User: The target is the DUF6314 domain-containing protein from Simkania.

Target sequence: MKQQELAGQWTLSRKVFDRERKLVGGMWGTVMFEEIDENQLLYQETVWNISGESTRFLARQTYLYLFNEEGIEIHRHGKKQDVPFLTLPYGKKVVDGHYSCKPDLYALRWVWVNAHLFYTRFSVKGIRKDHTLETLFRR

Starting nanobody, numbered sequentially along the chain: EVQLVESGGGLVQAGESLRLSCAASGSLTDLAVMGWYRQPPGKQREGVAAINGDGETDYAESVKGRFAISKANAKNTVYLQMNSLRPEDTAVYYCKVYDQFDLYWGQGTQVTVSS

Folding the sequences together gives this model.
């Protein structure tokens, strides 16, 4: 159900906030949720900065979404050995996931608005990190 | 946990060259975007150059043709070759890494270009 609602291409816009909740960056781009197995989506985003920064860059990010009976496991997809796990319970509109990697705390809030619109807030807090990414997905 | 260490800054004369290095300690994915920002005296921090996981690069207009960004394979190190330096390039130069959900900044290295 949610897997089929996510599958396919979305446009995204992302705001980056610092420790003081100041807007310090922005990105625009696309993401593809590619079906790679019956219970798996490969999340593939391609983004450019949009905040009026003096440079423009192209970034790609990849995550694996595993759909099981209890919820969605989100894995960092790449060469890292110790990939942090975020787990989102199934839910109607708002769900939250957390991951702790000693002193760093990660929080993901997922807000499902409708079949064409959802929002995420991803926060990282630690000794040397304190930032929030707010992303709007449309199609 | 990733830490960024910049090196290579210093004092040079206009027209000379410097090479900055930024080594990342810890694990980064192959998708990490690495780049350089600078903060001139009394001004806002501005982007200088960036390189992504595929090796694609971008530059601020003010440095195109003079600066070159590169990275070392398998070393998690990014370099900024700065040629034909001008007094206007005087700034604290910061390394930045964006890797999936993580954003890292270095502590900065001073570059001073005297006329």
């Amino acid at each position: 159900m949610k897997q089929q609602e996510l599958a396919g291409q979305w446009t995204l816009s992302r705001k980056v906030f610092d420790r003081e909740r100041k807007l310090v960056g922005g990105m625009w781009g696309t993401v593809m949720f590619e079906e790679i197995d019956e219970n798996q989506l490969l999340y593939q985003e391609t983004v450019w900065n949009i905040s009026g920064e003096s440079t423009r860059f192209l970034a790609r990010q990849t995550y694996l979404y595993l759909f099981n009976e209890e919820g969605i496991e989100i894995h960092r997809h790449g060469k890292k050995q110790d990939v942090p796990f975020l787990t989102l319970p199934y839910g109607k509109k708002v769900v939250d996931g957390h991951y702790s990697c000693k002193p760093d705390l990660y929080a993901l809030r997922w807000v499902w608005v409708n079949a064409h619109l959802f929002y995420t807030r991803f926060s990282v807090k630690g000794i040397r990190k304190d930032h929030t990414l707010e992303t709007l997905f449309r199609r | 946990e990733v830490q960024l260490v910049e090196s290579g800054g210093g004092l040079v004369q206009a027209g000379e060259s410097l090479r900055l290095s930024c080594a990342a300690s810890g694990s980064l994915t192959d998708l990490a975007v690495m780049g350089w920002y600078r903060q001139p005296p009394g001004k806002q921090r501005e982007g200088v150059a960036a390189i992504n996981g595929d090796g694609e690069t971008d530059y601020a207009e003010s440095v195109k043709g003079r600066f070159a960004i590169s990275k070392a394979n398998a070393k998690n190190t990014v370099y900024l070759q700065m040629n034909s330096l001008r007094p206007e390039d005087t700034a604290v130069y910061y390394c930045k890494v964006y890797d999936q959900f993580d954003l890292y900044w270095g502590q900065g290295t001073q570059v001073t270009v005297s006329s």

Advisor: Every structure and outcome here is computed, and none comes from an experiment.

User: What does Y98F+D102E do in the binder's CDR3? Y98 hydrogen-bonds to target R14 and rests against M27, A59 and Q61. D102 forms salt bridges with target R76 and K129 and hydrogen-bonds to Y106.

Advisor: The predicted effect is strongly negative, so the start remains the running best. The binder cannot be placed reliably, which leaves it unclear whether the missing hydroxyl, the longer acid or both are responsible.

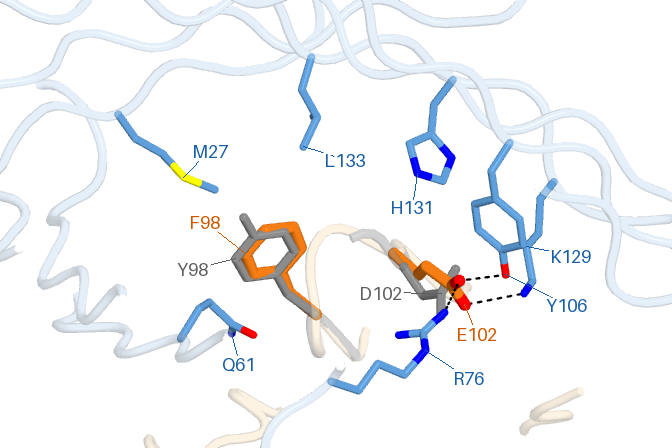
Y98F+D102E near target M27, R76, Y106 and K129, with old side chains gray, new ones orange and target residues blue. The close-ups each come from a single predicted structure, whose polar contacts are dashed; the text counts only contacts that most of the models share.

User: And S27P+L103E? S27 in CDR1 has no lasting contact, while L103 in CDR3 leans on target H131.

Advisor: This design underperforms in silico and is dropped. Its position on the target is uncertain. Proline may constrain CDR1, or glutamate may suit a packing site poorly.

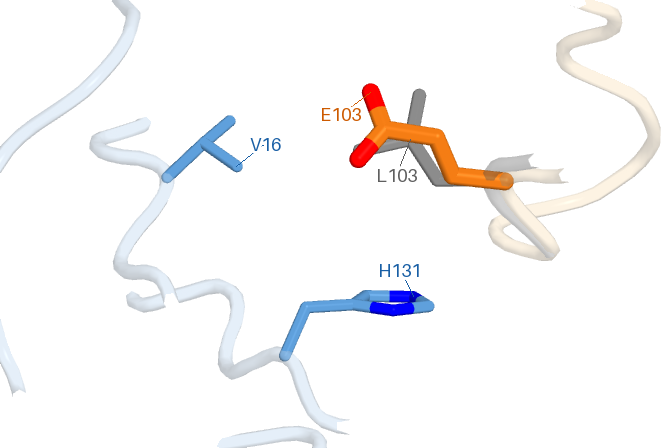
L103E beside target V16 and H131.

User: What about F101D? This CDR3 ring sits against target Y63 and F122, and its backbone hydrogen-bonds to H131.

Advisor: The predicted effect is positive, making this the running best. D101 forms a salt bridge with target R14, hydrogen-bonds to Y63 and lies against F122 and L133. Pairing with the arginine probably outweighs both the lost ring and the nearby negative charge of target E45.

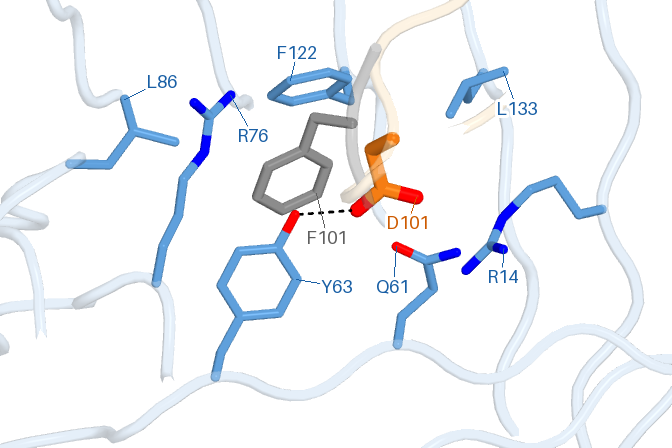
F101D among target R14, Y63, F122 and L133.

User: How does Y98R+D99N fare? Y98 contacts target R14, M27, A59 and Q61, while D99 only grazes Q61.

Advisor: It underperforms badly in silico and is discarded. No dependable binding arrangement emerges. Together the edits make CDR3 more positive near target R14, which could be unfavorable.

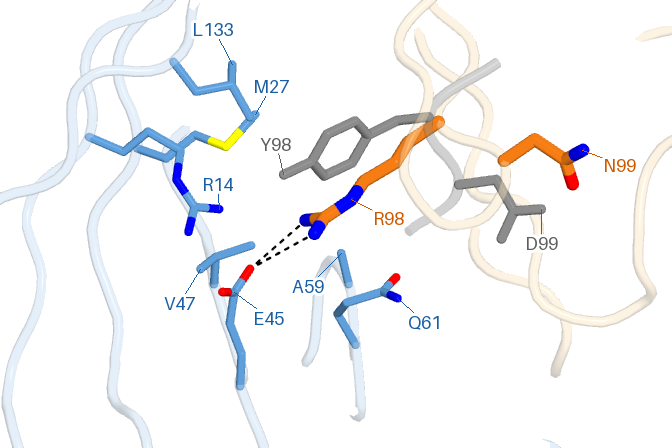
Y98R+D99N near target R14, M27, E45 and Q61.

User: What happens with T29S+D101L? T29 in CDR1 has no steady partner, and D101 pairs with target R14.

Advisor: The predicted effect is negative, so the running best stands. S29 also finds no partner. L101 nestles against target Y63, F122 and L133 but cannot form the salt bridge, a likely cost.

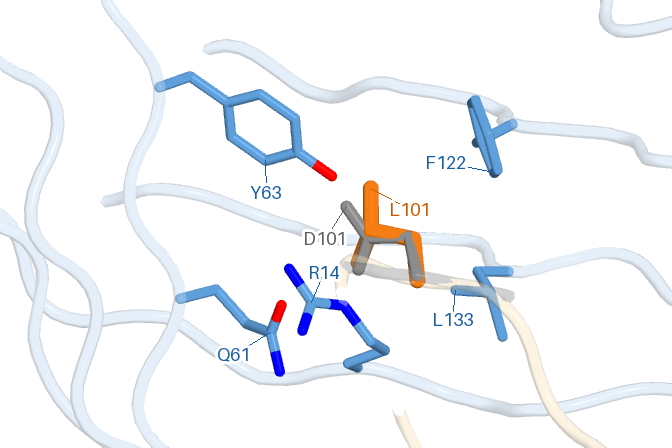
D101L among target R14, Y63, F122 and L133.

User: And T29S alone, at that noncontacting position?

Advisor: The predicted effect is neutral, and the edit is not kept. S29 still makes no steady contact, which points to D101L as the problem in the previous design.

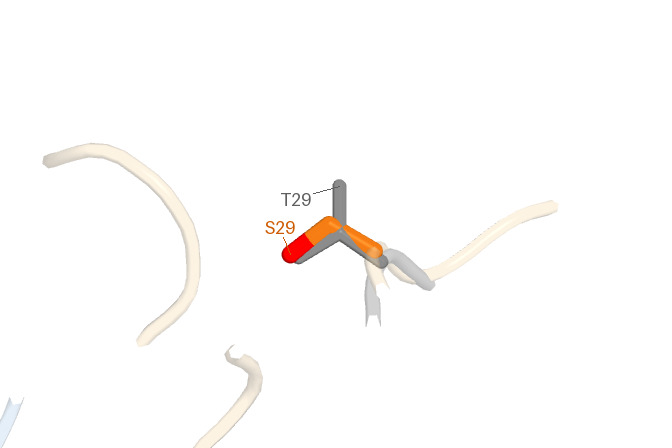
T29S, with no target residue close enough to draw.

User: What about L31E+Q100H? L31 in CDR1 lies against target R60, Q61 and T62. Q100 in CDR3 makes backbone-mediated hydrogen bonds with target Q61, T62 and Y63.

Advisor: This design outperforms in silico and becomes the running best. E31 hydrogen-bonds to target Q61 and to both the side chain and backbone of T62. H100 keeps the backbone bonds, adds a bond to Q61 and rests against Y63 and R76. Binder E56 also gains a salt bridge with target R60. Richer hydrogen bonding along this strand may explain the gain, though neither edit can be credited alone.

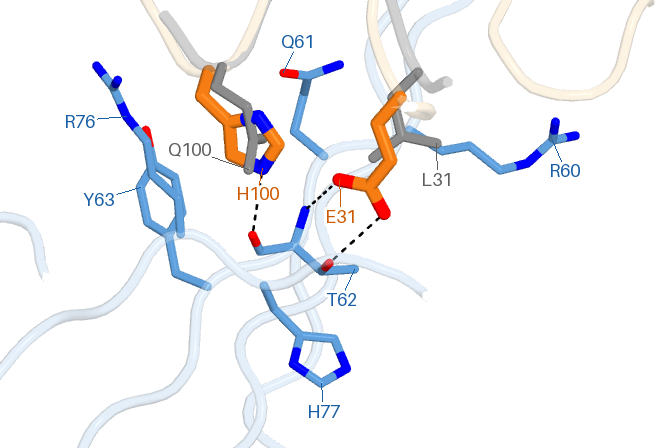
L31E+Q100H along target R60, Q61, T62, Y63 and R76.

User: How about D101Y+Y104W? D101 pairs with target R14, and binder Y104 both touches and hydrogen-bonds to target K129.

Advisor: It underperforms in silico and is set aside. Y101 contacts target Y63, F85, F122 and L133, and W104 still touches K129. The salt bridge and the K129 hydrogen bond are gone, however, and extra bulk apparently does not compensate.

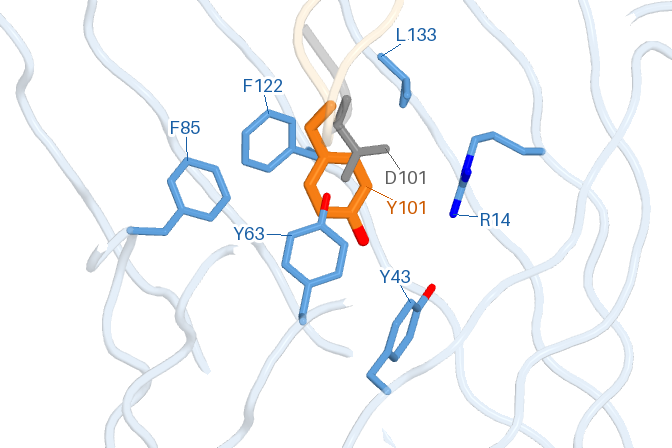
D101Y among target R14, Y63, F85, F122 and L133.

User: What does L103M+Y104N do? L103 touches target H131, and Y104 bonds to and leans on target K129.

Advisor: The predicted effect is positive, and both edits join the running best. M103 reaches target V16 as well as H131, while N104 keeps the K129 hydrogen bond without a ring. Methionine's reach may help, but the edits are not separated, and some contacts disappear, including binder D102's salt bridge with target R76.

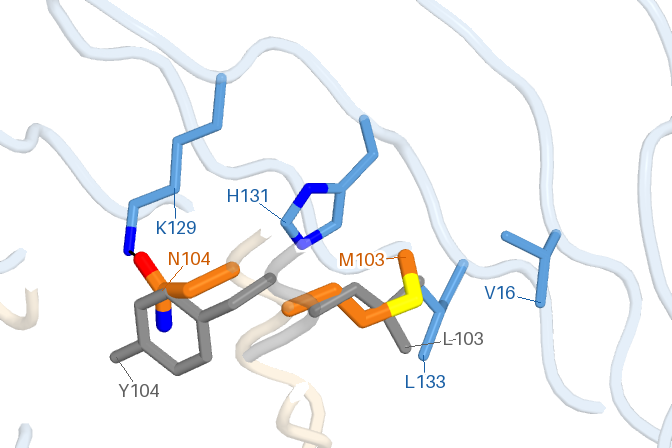
L103M+Y104N near target V16, K129 and H131.

User: And D58Y+Y98V? Binder D58 in CDR2 touches target R56 and bonds to its backbone. Y98 contacts target R14, M27, A59 and Q61.

Advisor: The design holds level in silico and is not adopted. Y58 spreads over target R56, F57 and L58, while V98 has no steady contact. A gain may offset a loss, or neither may matter much. Either way, Y98 is replaceable in this setting.

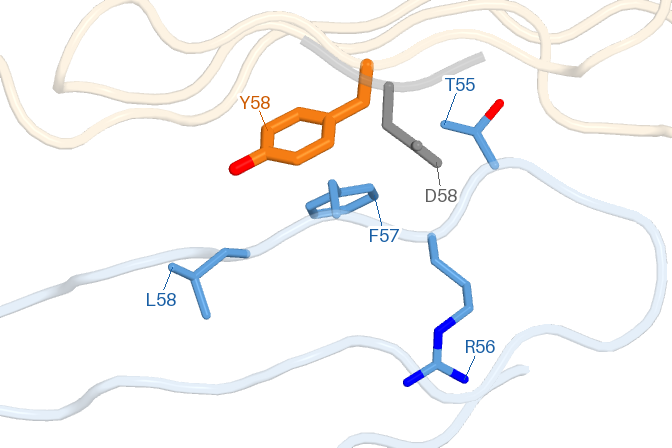
D58Y beside target T55, R56, F57 and L58.

User: What about D99R, where the aspartate just brushes target Q61?

Advisor: The predicted effect is strongly negative, so D99 stays. R99 sits near target R76, suggesting repulsion, and binder D101 loses its backbone bond to target H131. Despite its scant contact, D99 may supply useful charge or support the loop's shape.

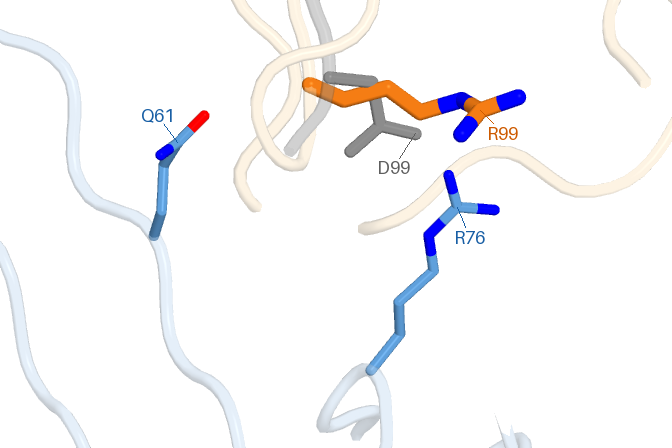
D99R near target Q61 and R76.

User: How does N52D fare? N52 in CDR2 hydrogen-bonds to the backbone of target L58.

Advisor: Predicted binding is essentially unchanged, and N52 is retained. D52 loses that bond, and binder D54 loses its salt bridge with target R60. Binder D58 now bonds to target L58 instead of R56 and, with binder Y37, touches target F57, so the rearranged contacts may balance out.

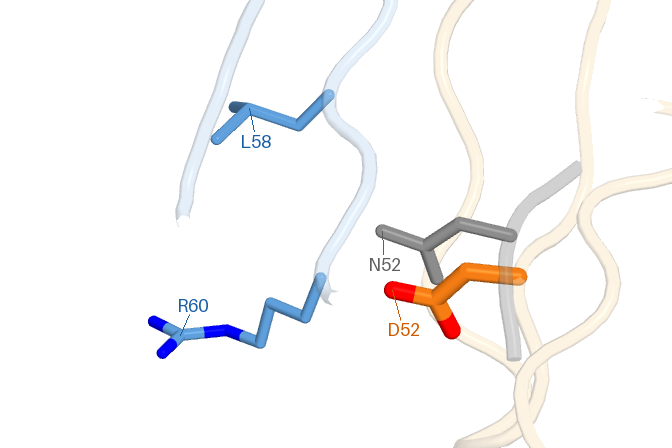
N52D near target L58 and R60.

User: And H100T+D102L? H100 bonds along target Q61 to Y63 and touches R76. D102 pairs with target K129 and hydrogen-bonds to Y106, near the like charge of target D104.

Advisor: This design underperforms by a wide margin in silico and is dropped. T100 keeps bonds to target Q61 and Y63 and adds one to R76, but loses T62. L102 touches Y106 and F122 without any polar bonds. Losing the acid is a plausible cause, though threonine may contribute.

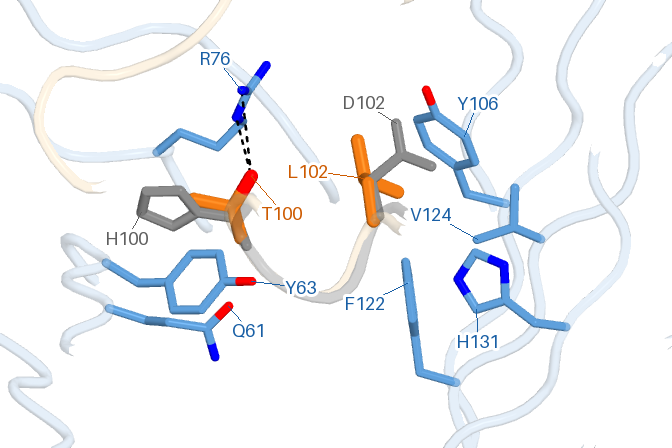
H100T+D102L among target Q61, Y63, R76, Y106 and F122.

User: What about D101W? The aspartate pairs with target R14, bonds to Q61 and touches F122 and L133.

Advisor: The predicted effect is negative, so D101 remains. W101 contacts target Y63, L108, F122 and L133 but gives up the salt bridge. This lone edit suggests that charge pairing matters more here than hydrophobic bulk.

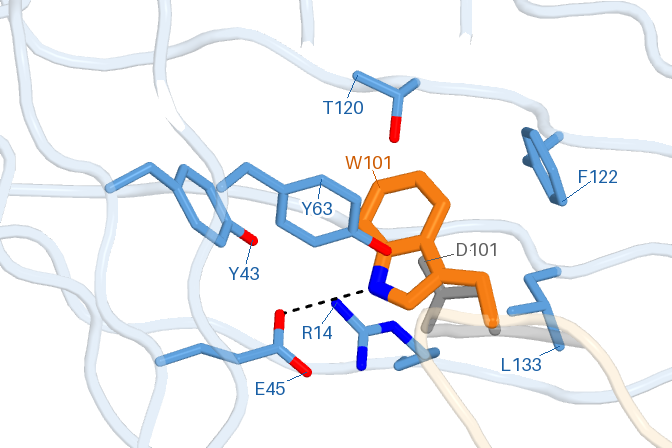
D101W among target R14, Y63, F122 and L133.

User: What does T29S do on the present running best, where T29 still has no steady contact?

Advisor: The predicted effect is neutral again, and T29 stays. Serine makes no lasting contact either, so the methyl group seems unimportant.

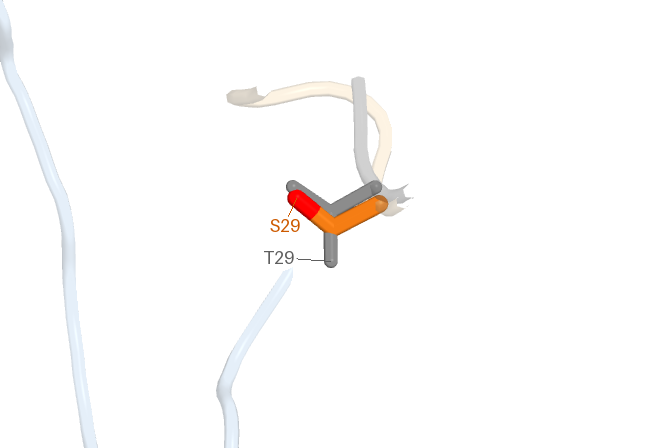
T29S, with no target residue near enough to show.

User: How about Y98D+D99S? Y98 bonds to target R14 and covers M27, A59 and Q61, which D99 scarcely reaches.

Advisor: It underperforms heavily in silico and is discarded. The modelled complex is too uncertain to read contacts from. Every design replacing D99 fares much worse, which hints at that loss, but D98 could also be responsible.

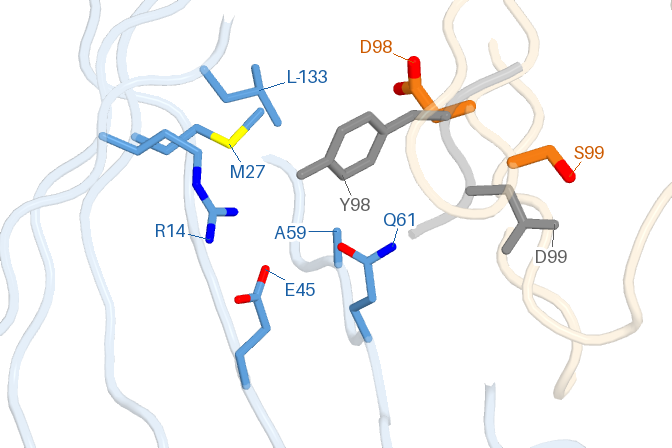
Y98D+D99S near target R14, M27, E45 and Q61.

User: And D54E+D101F? D54 in CDR2 pairs with target R60, and D101 with target R14.

Advisor: The predicted effect is negative, leaving the running best unchanged. E54 preserves its salt bridge, whereas F101 touches target R14, F122 and L133 without pairing charges. Binder N104 also loses its bond to target K129. The other results at position 101 make D101F the likelier cause.

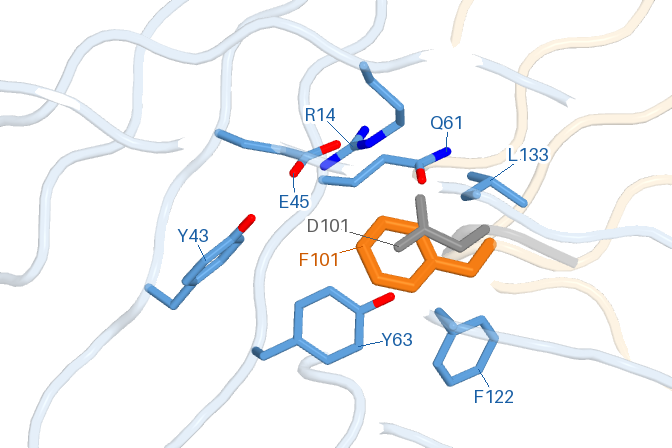
D101F among target R14, Y63, F122 and L133.

User: Which design is best overall?

Advisor: The one carrying L31E+Q100H+F101D+L103M+Y104N. It far outperforms the start in silico, with a confidently predicted interface.

Its sequence: EVQLVESGGGLVQAGESLRLSCAASGSLTDEAVMGWYRQPPGKQREGVAAINGDGETDYAESVKGRFAISKANAKNTVYLQMNSLRPEDTAVYYCKVYDHDDMNWGQGTQVTVSS

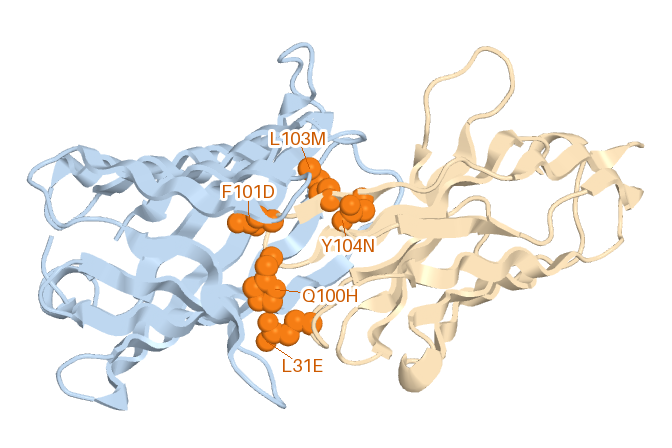
The whole final complex, with the target pale blue, the binder pale orange and side chains that differ from the start as orange spheres.

User: What does this target want from a binder?

Advisor: The predictions favor an acidic CDR3 facing the target's basic residues. The clearest preference is aspartate at binder position 101, paired with target R14. They also favor keeping D99, and D102 against target Y106 and K129, although D102 is never changed alone.

Two pairs are favored jointly: polar E31 and H100 along target Q61 to Y63, and flexible, hydrophobic M103 against target V16 and H131 with N104 hydrogen-bonding to K129. Binder Y98 covers target M27, A59 and Q61, and the CDR2 acids D54 and E56 pair with target R60. Binder positions 29 and 52 tolerate the conservative edits tried.

The predictions argue against arginine at binder position 99, hydrophobic or aromatic side chains at 101, and, less certainly, charged residues at 98 or a replacement for D102.